Antibody Fv variants against a Helicobacter GP-PDE domain-containing protein

Target, a Helicobacter GP-PDE domain-containing protein (possibly one domain of it): MLILGHPLIPSPRFIFIKNTDDIHSSTNNDIVYFEAHPKNLELAKYCFENSVNFSVVFLLHKTETDIFFLFNAFKPHYYIFKDIKQAITAQSHATNYLLDSKILFSMDLNDTELWEICAKNQIDGVISKDLILLK

Starting Fv: VH: EVQLQQSGAELVKPGASVKLSCTASGFTITDSYMHWVKQRPEQGLEWIGRIDPEDGNTKYDPKFQGKATITADTSSNSAYLQLSSLTSEDTAVYYCSRSNRLWVLDYWGQGTLVTVSA VL: DIQMTQSPSSLSASLGGKVTITCKASQDIYGNLAWYQHKPGKGPRLLIHYASKLQPGIPSRFSGSGSGRDYSFSISNLEPEDIATYYCLQDYLAYTFGGGTKLEIK

A model of the two together, with the target as the first chain:
């Protein structure tokens, strides 16, 4: 299971963006990210077409499976979920469809109960909530 | 400059196992996924599976579950395909490939012929 | 399970001519389709990704197009080195190759 944002483990820098003007190509270690919302499909397409490493974040709202698969057209590096039940459902899709993108659950890394739930459900990884500024 | 060098041809008996290697140069395998693809004589290409060398995670096409085992060794910059319980159906050329950040299989090895014969 | 139907399985064409190969997916793959050239004794060579994006170093006489379920690949100004088998690959959900098209020069 991947662990991103642990103080003792190096992780890539996550940069929130709202549009293409926010994209900066200064390092290959950066991952840009934005909300997994239909308004951002063109931004995802731009990132994909220009080889920009990006991730999408599903906020604590009712998330439709169709939106997950729409973003898969542009092959995000990570799908990041704020809700554990949505992360488990997405992991089931990634397993069933053999997806290359990784499913991450954004959580307090000190929460041992959520950690056990993620491990039991074979979630690809966890990411510190402090790396992902979208609430 | 990106190159994938595969191990040499194998002649093996039914019921045996074989382990094929794929050594990368011009890139570090932990920056990509490493894939294996099968081609039987007079047949098309079939994706076997892939490994993420960073965390060791593997995924296999259901047809190869239990037949194929993919591993990686970051210290030698190499990926491996092990085929178990060989039958005549396993006689094929096996290719390794990498996927880039667009998840595209952009570079391929030269192929390794495996012949299963009594 | 995405199935790829590639047509034709073989074709014959003259030097300097043009050929077109098609692939049809069993569902929308949103442009996630690659084209490969494969010659005996060598690994496949990526020509085109994302339906129409030509790989660096690939001659512009190779082209691809399509969307949804329907994709096509063309070679213009055929040269002797174009004798090969050509494959499409969908990379939207897992990886599925088309059946291949064997190109011969007559």
């Amino acid at each position: 299971m991947l662990i991103l944002g642990h103080p003792l483990i190096p992780s890539p820098r996550f940069i929130f963006i709202k549009n293409t003007d926010d994209i900066h190509s200064s390092t290959n270690n950066d991952i840009v990210y934005f909300e997994a919302h239909p308004k951002n499909l063109e931004l995802a397409k731009y990132c994909f077409e220009n080889s920009v490493n990006f991730s999408v974040v599903f906020l604590l709202h009712k998330t439709e499976t169709d939106i997950f698969f729409l973003f898969n057209a542009f092959k995000p590096h990570y799908y990041i979920f704020k809700d554990i039940k949505q992360a488990i459902t997405a992991q089931s899709h990634a397993t069933n469809y053999l997806l290359d993108s990784k499913i991450l659950f954004s959580m307090d890394l000190n929460d041992t109960e959520l950690w056990e739930i993620c491990a039991k459900n074979q979630i690809d990884g966890v990411i510190s909530k402090d790396l992902i500024l979208l609430k | 400059e990106v190159q994938l060098q595969q191990s040499g041809a194998e002649l093996v008996k039914p019921g045996a196992s074989v382990k094929l290697s794929c050594t990368a140069s011009g890139f570090t395998i932990t920056d990509s996924y490493m894939h294996w693809v099968k081609q039987r004589p007079e047949q098309g290409l079939e994706w076997i599976g892939r490994i993420d060398p960073e965390d060791g995670n593997t995924k296999y096409d259901p047809k190869f579950q239990g037949k194929a085992t993919i591993t990686a060794d970051t210290s030698s910059n190499s990926a491996y395909l092990q085929l178990s319980s060989l039958t005549s159906e396993d006689t094929a050329v096996y290719y390794c490939s990498r996927s880039n950040r667009l998840w595209v299989l952009d570079y391929w090895g030269q192929g390794t012929l495996v012949t299963v014969s009594a | 399970d995405i199935q790829m139907t590639q047509s034709p399985s073989s074709l014959s064409a003259s030097l300097g001519g043009k050929v077109t190969i098609t692939c049809k997916a069993s569902q929308d793959i949103y442009g996630n389709l690659a084209w490969y050239q494969h010659k005996p004794g060598k690994g496949p060579r990526l020509l085109i990704h994302y339906a129409s994006k030509l790989q660096p170093g690939i001659p512009s006489r190779f082209s691809g197009s399509g969307s949804g379920r329907d994709y096509s690949f063309s070679i213009s100004n055929l040269e002797p080195e174009d004798i090969a088998t050509y494959y499409c690959l969908q990379d939207y959900l897992a990886y599925t190759f088309g059946g291949g098209t064997k190109l011969e020069i007559k």

The site spans helical residues Phe48, Glu49, Phe69, Asn72 and Ala73, a loop around Lys75, and the stretch from Ala94 to Lys102. Binder residues are marked HC (heavy chain) or LC (light chain) and numbered sequentially along each chain; unmarked residues are the target's. All structures and binding outcomes here are computed, not measured. Each variant is built on the template, the best design so far.

1. HC asparagine 57, which grazes Lys102, changes to serine, and LC aspartate 91, salt-bridged to Lys75, to asparagine. The modeled complex appears more stable than the starting one, and this variant becomes the template. HC Ser57 still grazes Lys102, while LC Asn91 loses the salt bridge but keeps its backbone hydrogen bond to Lys75. The contacts do not explain the gain, though a neutral side chain may cost less to bury.

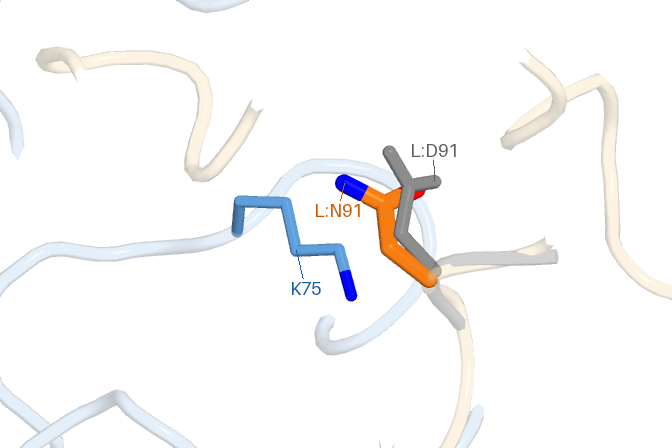
LC aspartate 91 to asparagine beside Lys75, with the old side chain gray, the new one orange and the target blue. Here and below, any dashes link polar atoms that lie close in one sampled model; only those that persist from model to model count as bonds in the text.

2. The binder is altered by HC arginine 50 to leucine, HC serine 57 to tyrosine and HC tryptophan 103 to glutamate. The arginine pairs with Asp100, the serine grazes Lys102, and the tryptophan lies against Lys75 and Asp100, hydrogen-bonding to the Lys75 backbone. The predicted grip is greatly loosened. The Fv docks differently, with the new residues near Leu59 to Lys62, probably because the original pose has lost support around Asp100.

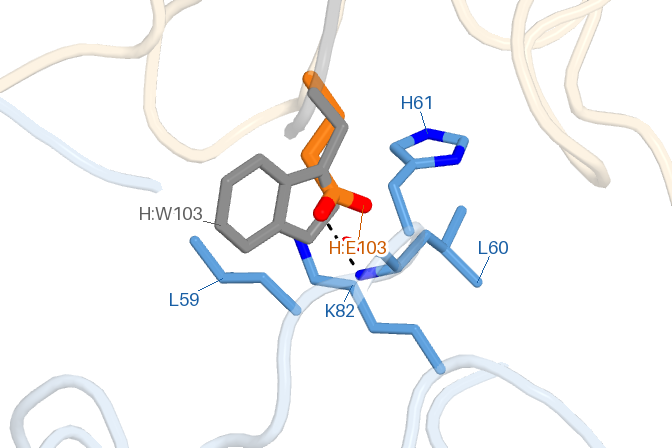
HC tryptophan 103 to glutamate near Leu59, Leu60 and His61, with the old binder laid onto the new pose.

3. HC lysine 59 changes to leucine and LC tyrosine 30 to isoleucine. The lysine rests on Leu98 and hydrogen-bonds to the backbone of Ala94 and Leu99; the tyrosine touches Ala73. The binder is expected to attach far less firmly. No reliable pose emerges. Leucine cannot supply the lysine's hydrogen bonds, but either change could be responsible.

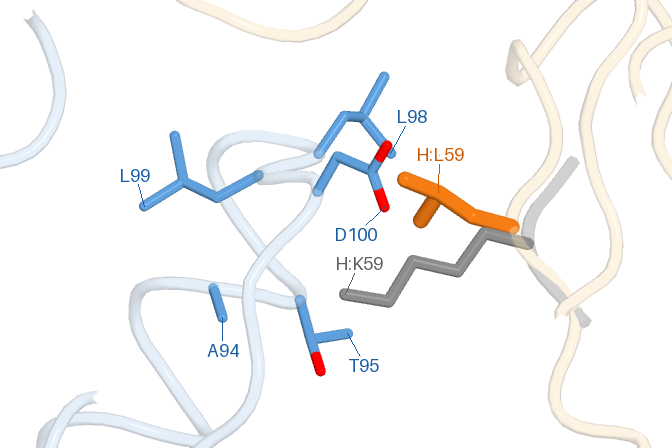
HC lysine 59 to leucine, with Ala94, Leu98 and Leu99.

4. HC tryptophan 103, covering Lys75 and Asp100, changes to glycine, and LC tyrosine 95, hydrogen-bonded to Asp100, to leucine. The complex is predicted to be far less stable than the template's. The Fv cannot be placed with confidence; removing both rings plausibly hollows out the center of the interface.

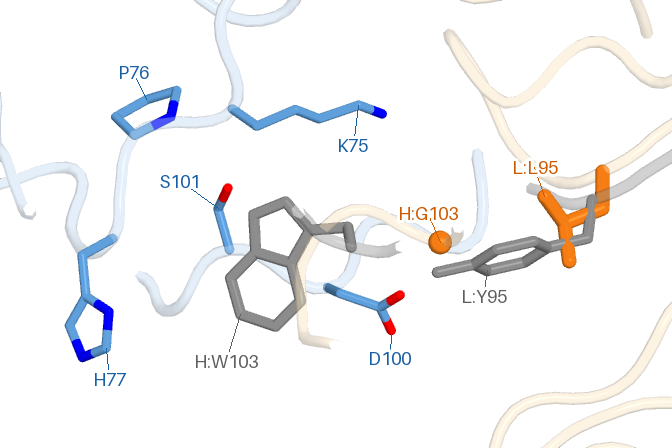
HC tryptophan 103 to glycine and LC tyrosine 95 to leucine, with Lys75, His77 and Asp100.

5. The binder is altered by LC tyrosine 95 to arginine, replacing a ring that touches and hydrogen-bonds to Asp100. Its predicted grip is tightened, and this becomes the template. LC Arg95 forms a salt bridge with Asp100, while HC Arg50 loses its own. The carboxylate seems better served by a positive charge from this position.

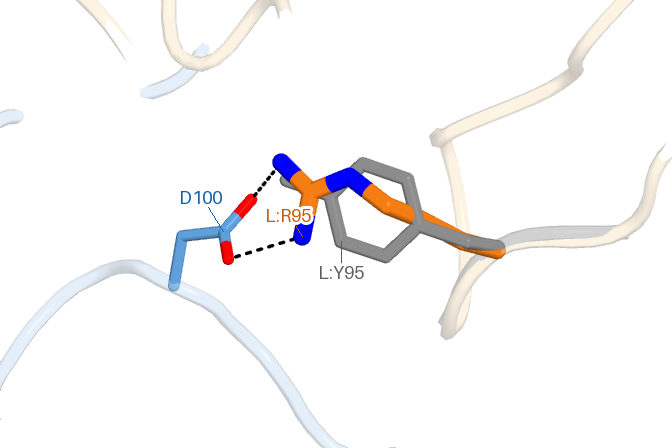
LC tyrosine 95 to arginine beside Asp100.

6. The changes are HC arginine 101 to leucine, LC asparagine 91 to glutamate and LC tyrosine 92 to lysine. The arginine hydrogen-bonds to the Asn28 backbone, and the asparagine's backbone to Lys75. The tyrosine lies on Asn72 and Ala73, with hydrogen bonds to Phe69, Asn72 and Lys75. The binder is expected to attach much less firmly. Its placement is uncertain, so the cause is unclear; losing the well-connected tyrosine is one candidate.

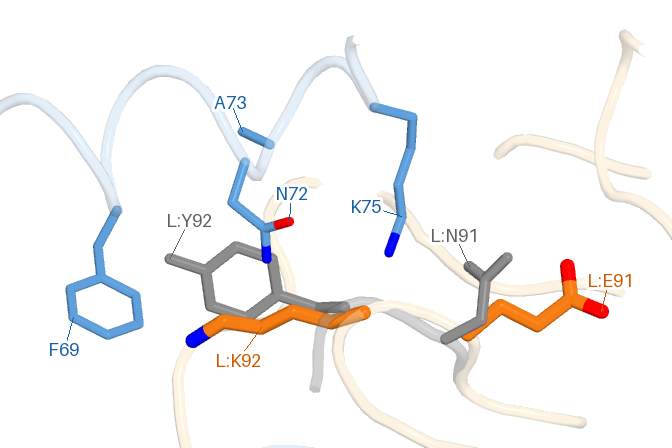
LC tyrosine 92 to lysine and LC asparagine 91 to glutamate, overlaid on the earlier pose, with Phe69, Asn72, Ala73 and Lys75.

7. The changes are HC lysine 59 to phenylalanine, LC asparagine 32 to tryptophan and LC arginine 95 to histidine. The lysine bonds to the target backbone at Ala94 and Leu99, the asparagine does so at Ala73, and the arginine pairs with Asp100. The computed complex appears far less stable than the template's. No dependable pose is found. The rings may both disrupt these polar contacts and crowd the interface.

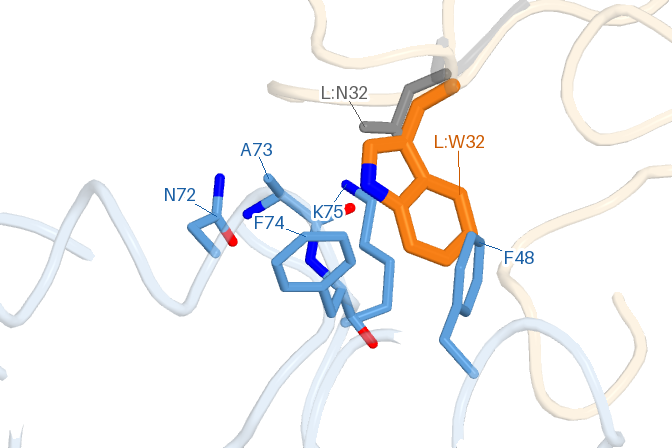
LC asparagine 32 to tryptophan, overlaid on the earlier pose, with Phe48, Ala73 and Lys75.

8. The binder is altered by HC tyrosine 33 to histidine, HC glutamate 54 to arginine and HC tryptophan 103 to tyrosine. The old tyrosine touches Lys102 and bonds to the Asp100 backbone, the glutamate has no lasting contact, and the tryptophan covers Lys75, His77 and Asp100. The predicted grip is tightened, making this the template. HC His33 only brushes the target, and HC Tyr103 rests on Lys75 and Asp100 without the tryptophan's hydrogen bond. HC Arg54 reaches Leu2 but, like HC Arg50, sits near the positive Lys102, to which HC Ser57 now hydrogen-bonds. The added contacts may outweigh the losses, but no single change can be credited.

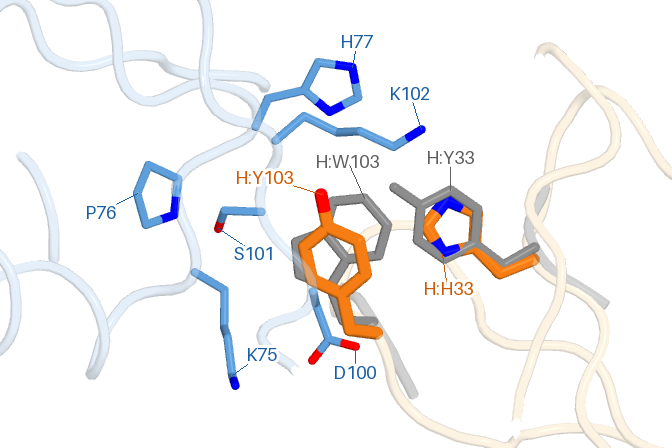
HC tryptophan 103 to tyrosine and HC tyrosine 33 to histidine, with Lys75, Asp100 and Lys102.

9. HC histidine 33, brushing Asp100 and Lys102, changes to proline, and HC tyrosine 103, on Lys75 and Asp100, to tryptophan. The binder is expected to attach about as firmly, and the template stays. HC Pro33 makes no persistent contact, HC Trp103 regains His77 and the bond to the Lys75 backbone, and HC Arg54 bonds to the backbone of His77 and Asp100. These extra bonds apparently add little, or else offset a cost of the proline.

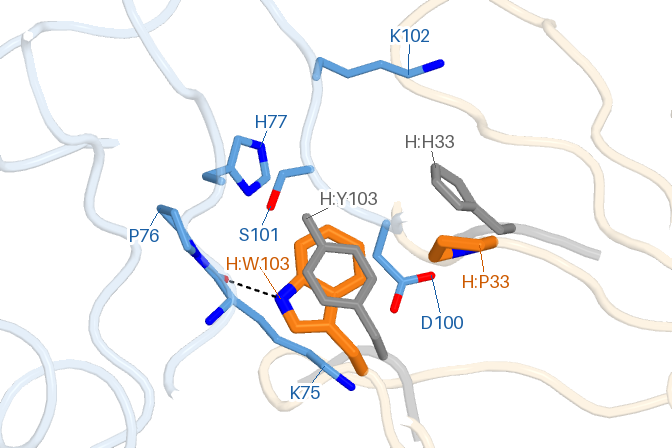
HC tyrosine 103 to tryptophan and HC histidine 33 to proline, with Lys75, His77, Asp100 and Lys102.

10. HC leucine 102, against Phe48, changes to phenylalanine, and LC asparagine 91, whose backbone bonds to Lys75, to aspartate. The modeled complex appears less stable than the template's. HC Phe102 touches Ser51 as well as Phe48, LC Asp91 restores the Lys75 salt bridge, and LC Lys53 bonds to the Glu49 backbone. These gains leave the decline unexplained; extra bulk or a buried charge could be the cost.

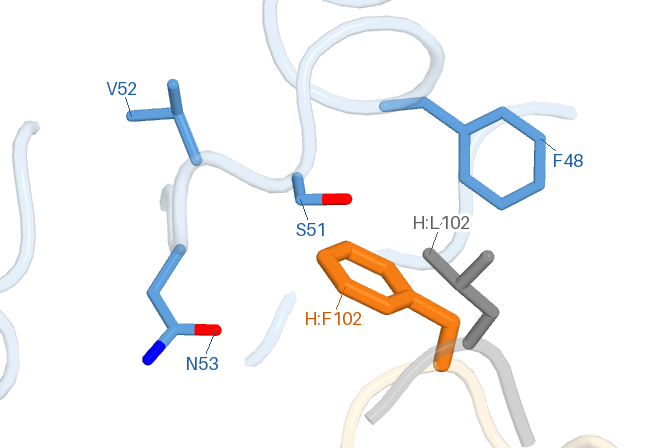
HC leucine 102 to phenylalanine, with Phe48 and Ser51.

11. The binder is altered by HC tyrosine 103 to tryptophan and LC asparagine 91 to aspartate. Both old residues contact Lys75, and the tyrosine also meets Asp100. The predicted grip is loosened. HC Trp103 adds His77, and LC Asp91 again pairs with Lys75. Since tryptophan is tolerated in variant 9, suspicion falls on the aspartate, in line with variants 1 and 10. Its salt bridge may not repay the cost of stripping water from the charges.

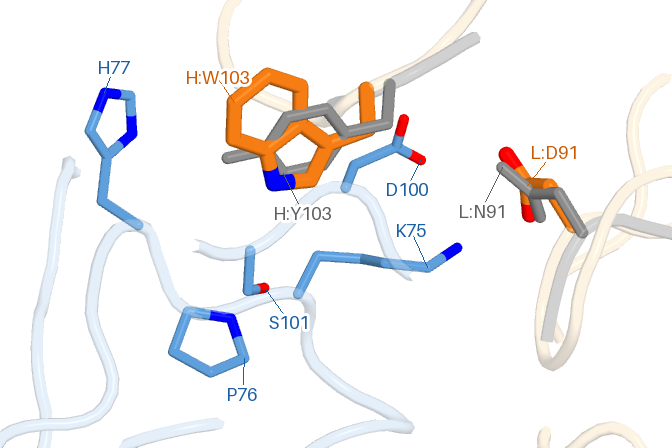
HC tyrosine 103 to tryptophan and LC asparagine 91 to aspartate, with Lys75, His77 and Asp100.

12. The changes are HC histidine 33 to lysine, HC arginine 54 to tyrosine and HC serine 57 to tyrosine. The histidine skims Asp100 and Lys102, the arginine lies on Leu2, and the serine hydrogen-bonds to Lys102. The binder is expected to attach less firmly. HC Lys33 skims Lys102, HC Tyr54 keeps Leu2, and HC Tyr57 bonds to the Met1 backbone instead of Lys102, while HC Asp55 leaves Leu2. The larger rings may unsettle this loop's fit.

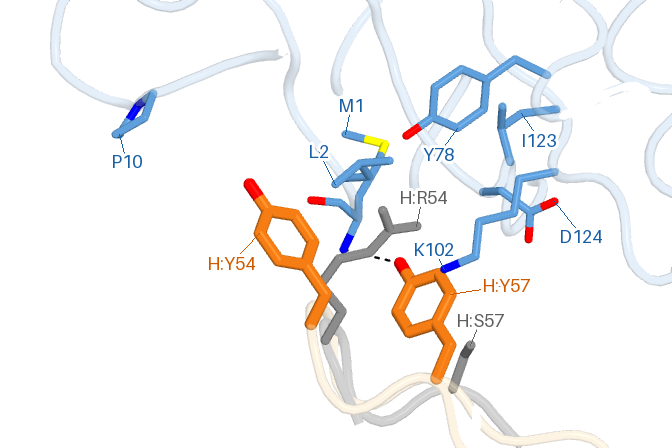
HC arginine 54 to tyrosine and HC serine 57 to tyrosine, with Met1, Leu2 and Lys102.

13. HC arginine 54, on Leu2 and near Lys102, changes to leucine, and LC tyrosine 50, on Phe48 and Glu49, to phenylalanine. The modeled complex appears about as stable, so the template is kept. HC Leu54 hardly reaches Leu2, and LC Phe50 retains only Phe48. Less repulsion around Lys102 may balance the lost contacts, which include the HC Ser57 hydrogen bond.

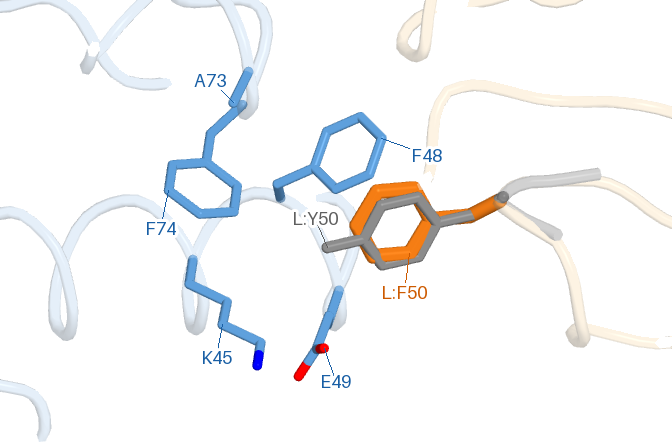
LC tyrosine 50 to phenylalanine, with Phe48 and Glu49.

14. The binder is altered by HC arginine 54 to glycine, at the Leu2 contact, and HC tyrosine 103 to phenylalanine, over Lys75 and Asp100. Its predicted grip stays much as it was, and the template stands. HC Gly54 has no regular partner, while HC Phe103 packs as the tyrosine does. This suggests that both the arginine side chain and the hydroxyl are dispensable.

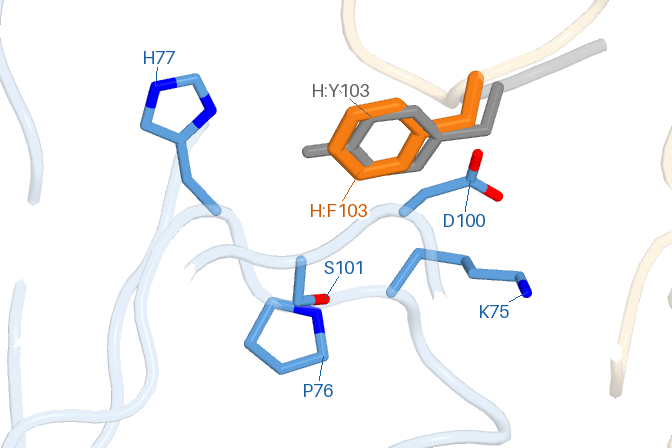
HC tyrosine 103 to phenylalanine, with Lys75 and Asp100.

15. LC alanine 94, which touches Leu98 and shares a backbone-to-backbone hydrogen bond with Tyr97, changes to leucine. The binder is expected to attach far less firmly. LC Leu94 keeps these contacts and adds packing against Tyr97, so contacts alone do not account for the loss. The likeliest reading is that so close a backbone approach leaves little room for a larger side chain.

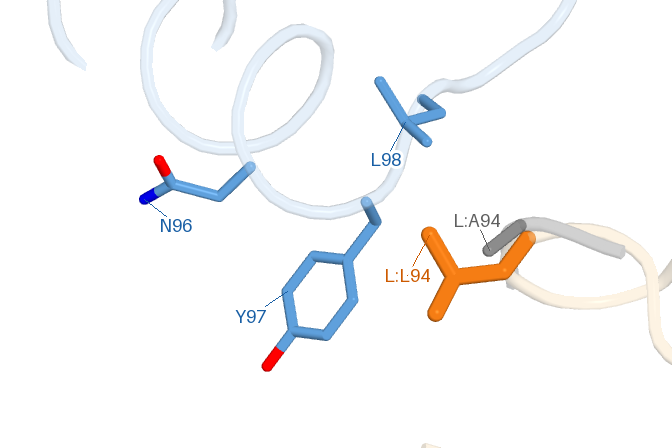
LC alanine 94 to leucine, with Asn96, Tyr97 and Leu98.

16. The changes are HC arginine 54 to isoleucine, HC tyrosine 103 to asparagine and LC tyrosine 92 to leucine. The arginine meets Leu2, the HC tyrosine covers Lys75 and Asp100, and the LC tyrosine covers Asn72 and Ala73 while bonding to the Phe69 backbone. The modeled complex appears far less stable than the template's. HC Ile54 grazes Leu2, HC Asn103 keeps the same neighbors, and HC Arg50 pairs again with Asp100. LC Leu92 loses the Phe69 bond and the Asn72 packing, and LC Leu93 leaves Phe69. Loss of either ring may be to blame.

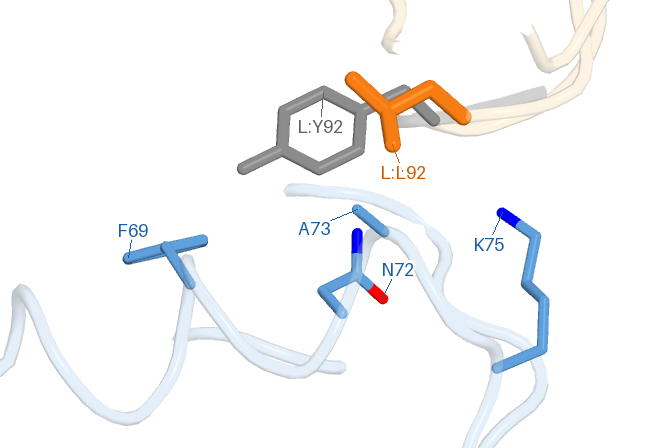
LC tyrosine 92 to leucine, with Phe69, Asn72, Ala73 and Lys75.

17. The binder is altered by HC serine 57 to glutamate, HC lysine 59 to isoleucine and LC tyrosine 50 to lysine. The serine bonds to Lys102, the old lysine to the backbone of Ala94 and Leu99, and the tyrosine rests on Phe48 and Glu49. The predicted grip is greatly loosened. HC Glu57 pairs with Lys102 but nears the negative Asp124, and HC Ile59 keeps only Leu98. LC Lys50 hydrogen-bonds to Phe48, Glu49 and Ser51, while HC Leu102 leaves Phe48. The missing HC Lys59 bonds are a plausible cause, shared with variants 3 and 7 but never isolated.

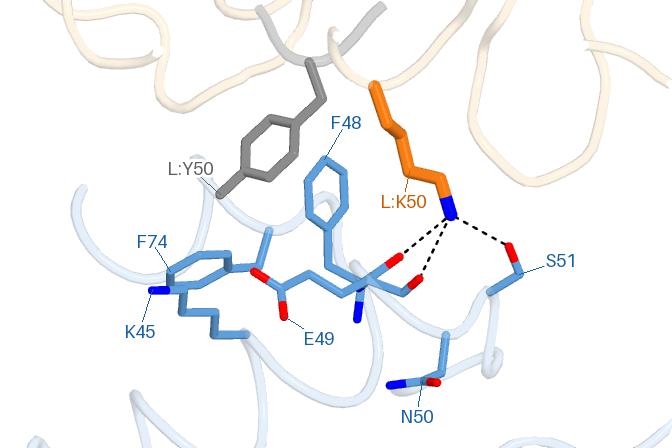
LC tyrosine 50 to lysine, with Phe48, Glu49 and Ser51.

The best design is variant 8, predicted to bind far better than the start and modeled with a confident interface. It carries HC His33, HC Arg54, HC Ser57, HC Tyr103, LC Asn91 and LC Arg95.

Final Fv: VH: EVQLQQSGAELVKPGASVKLSCTASGFTITDSHMHWVKQRPEQGLEWIGRIDPRDGSTKYDPKFQGKATITADTSSNSAYLQLSSLTSEDTAVYYCSRSNRLYVLDYWGQGTLVTVSA VL: DIQMTQSPSSLSASLGGKVTITCKASQDIYGNLAWYQHKPGKGPRLLIHYASKLQPGIPSRFSGSGSGRDYSFSISNLEPEDIATYYCLQNYLARTFGGGTKLEIK

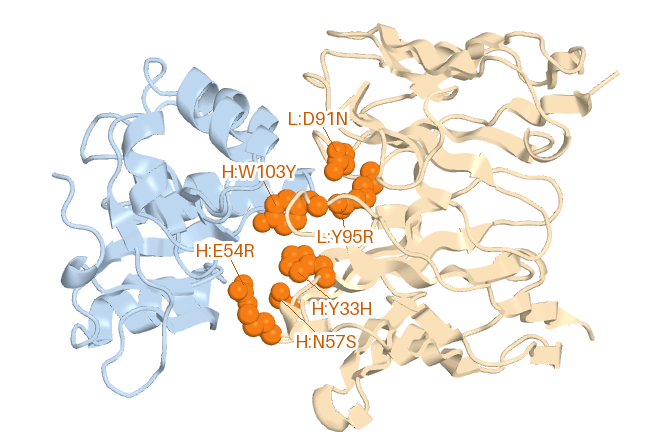
The whole final complex, target pale blue and binder pale orange, with side chains that differ from the start as orange spheres.

The predictions most clearly favor arginine at LC 95, paired with Asp100, and the small alanine at LC 94, beside Tyr97 and Leu98; each is tested by a lone change. On the weaker evidence of combined changes, they favor an aromatic ring at HC 103 over Lys75 and Asp100, lysine at HC 59 to bond to the target backbone, and tyrosine at LC 92 along Phe69 to Ala73. They also lean toward neutral asparagine at LC 91 and serine at HC 57. HC Asp52 and HC Asp55 pair with Lys102 but are untested, while HC 33 and HC 54 allow some variety and LC 50 accepts phenylalanine. The predictions argue against bulk at LC 94, hydrophobic replacements at HC 59, non-aromatic residues at HC 103 or LC 92, and an acid at LC 91, even one that forms a salt bridge.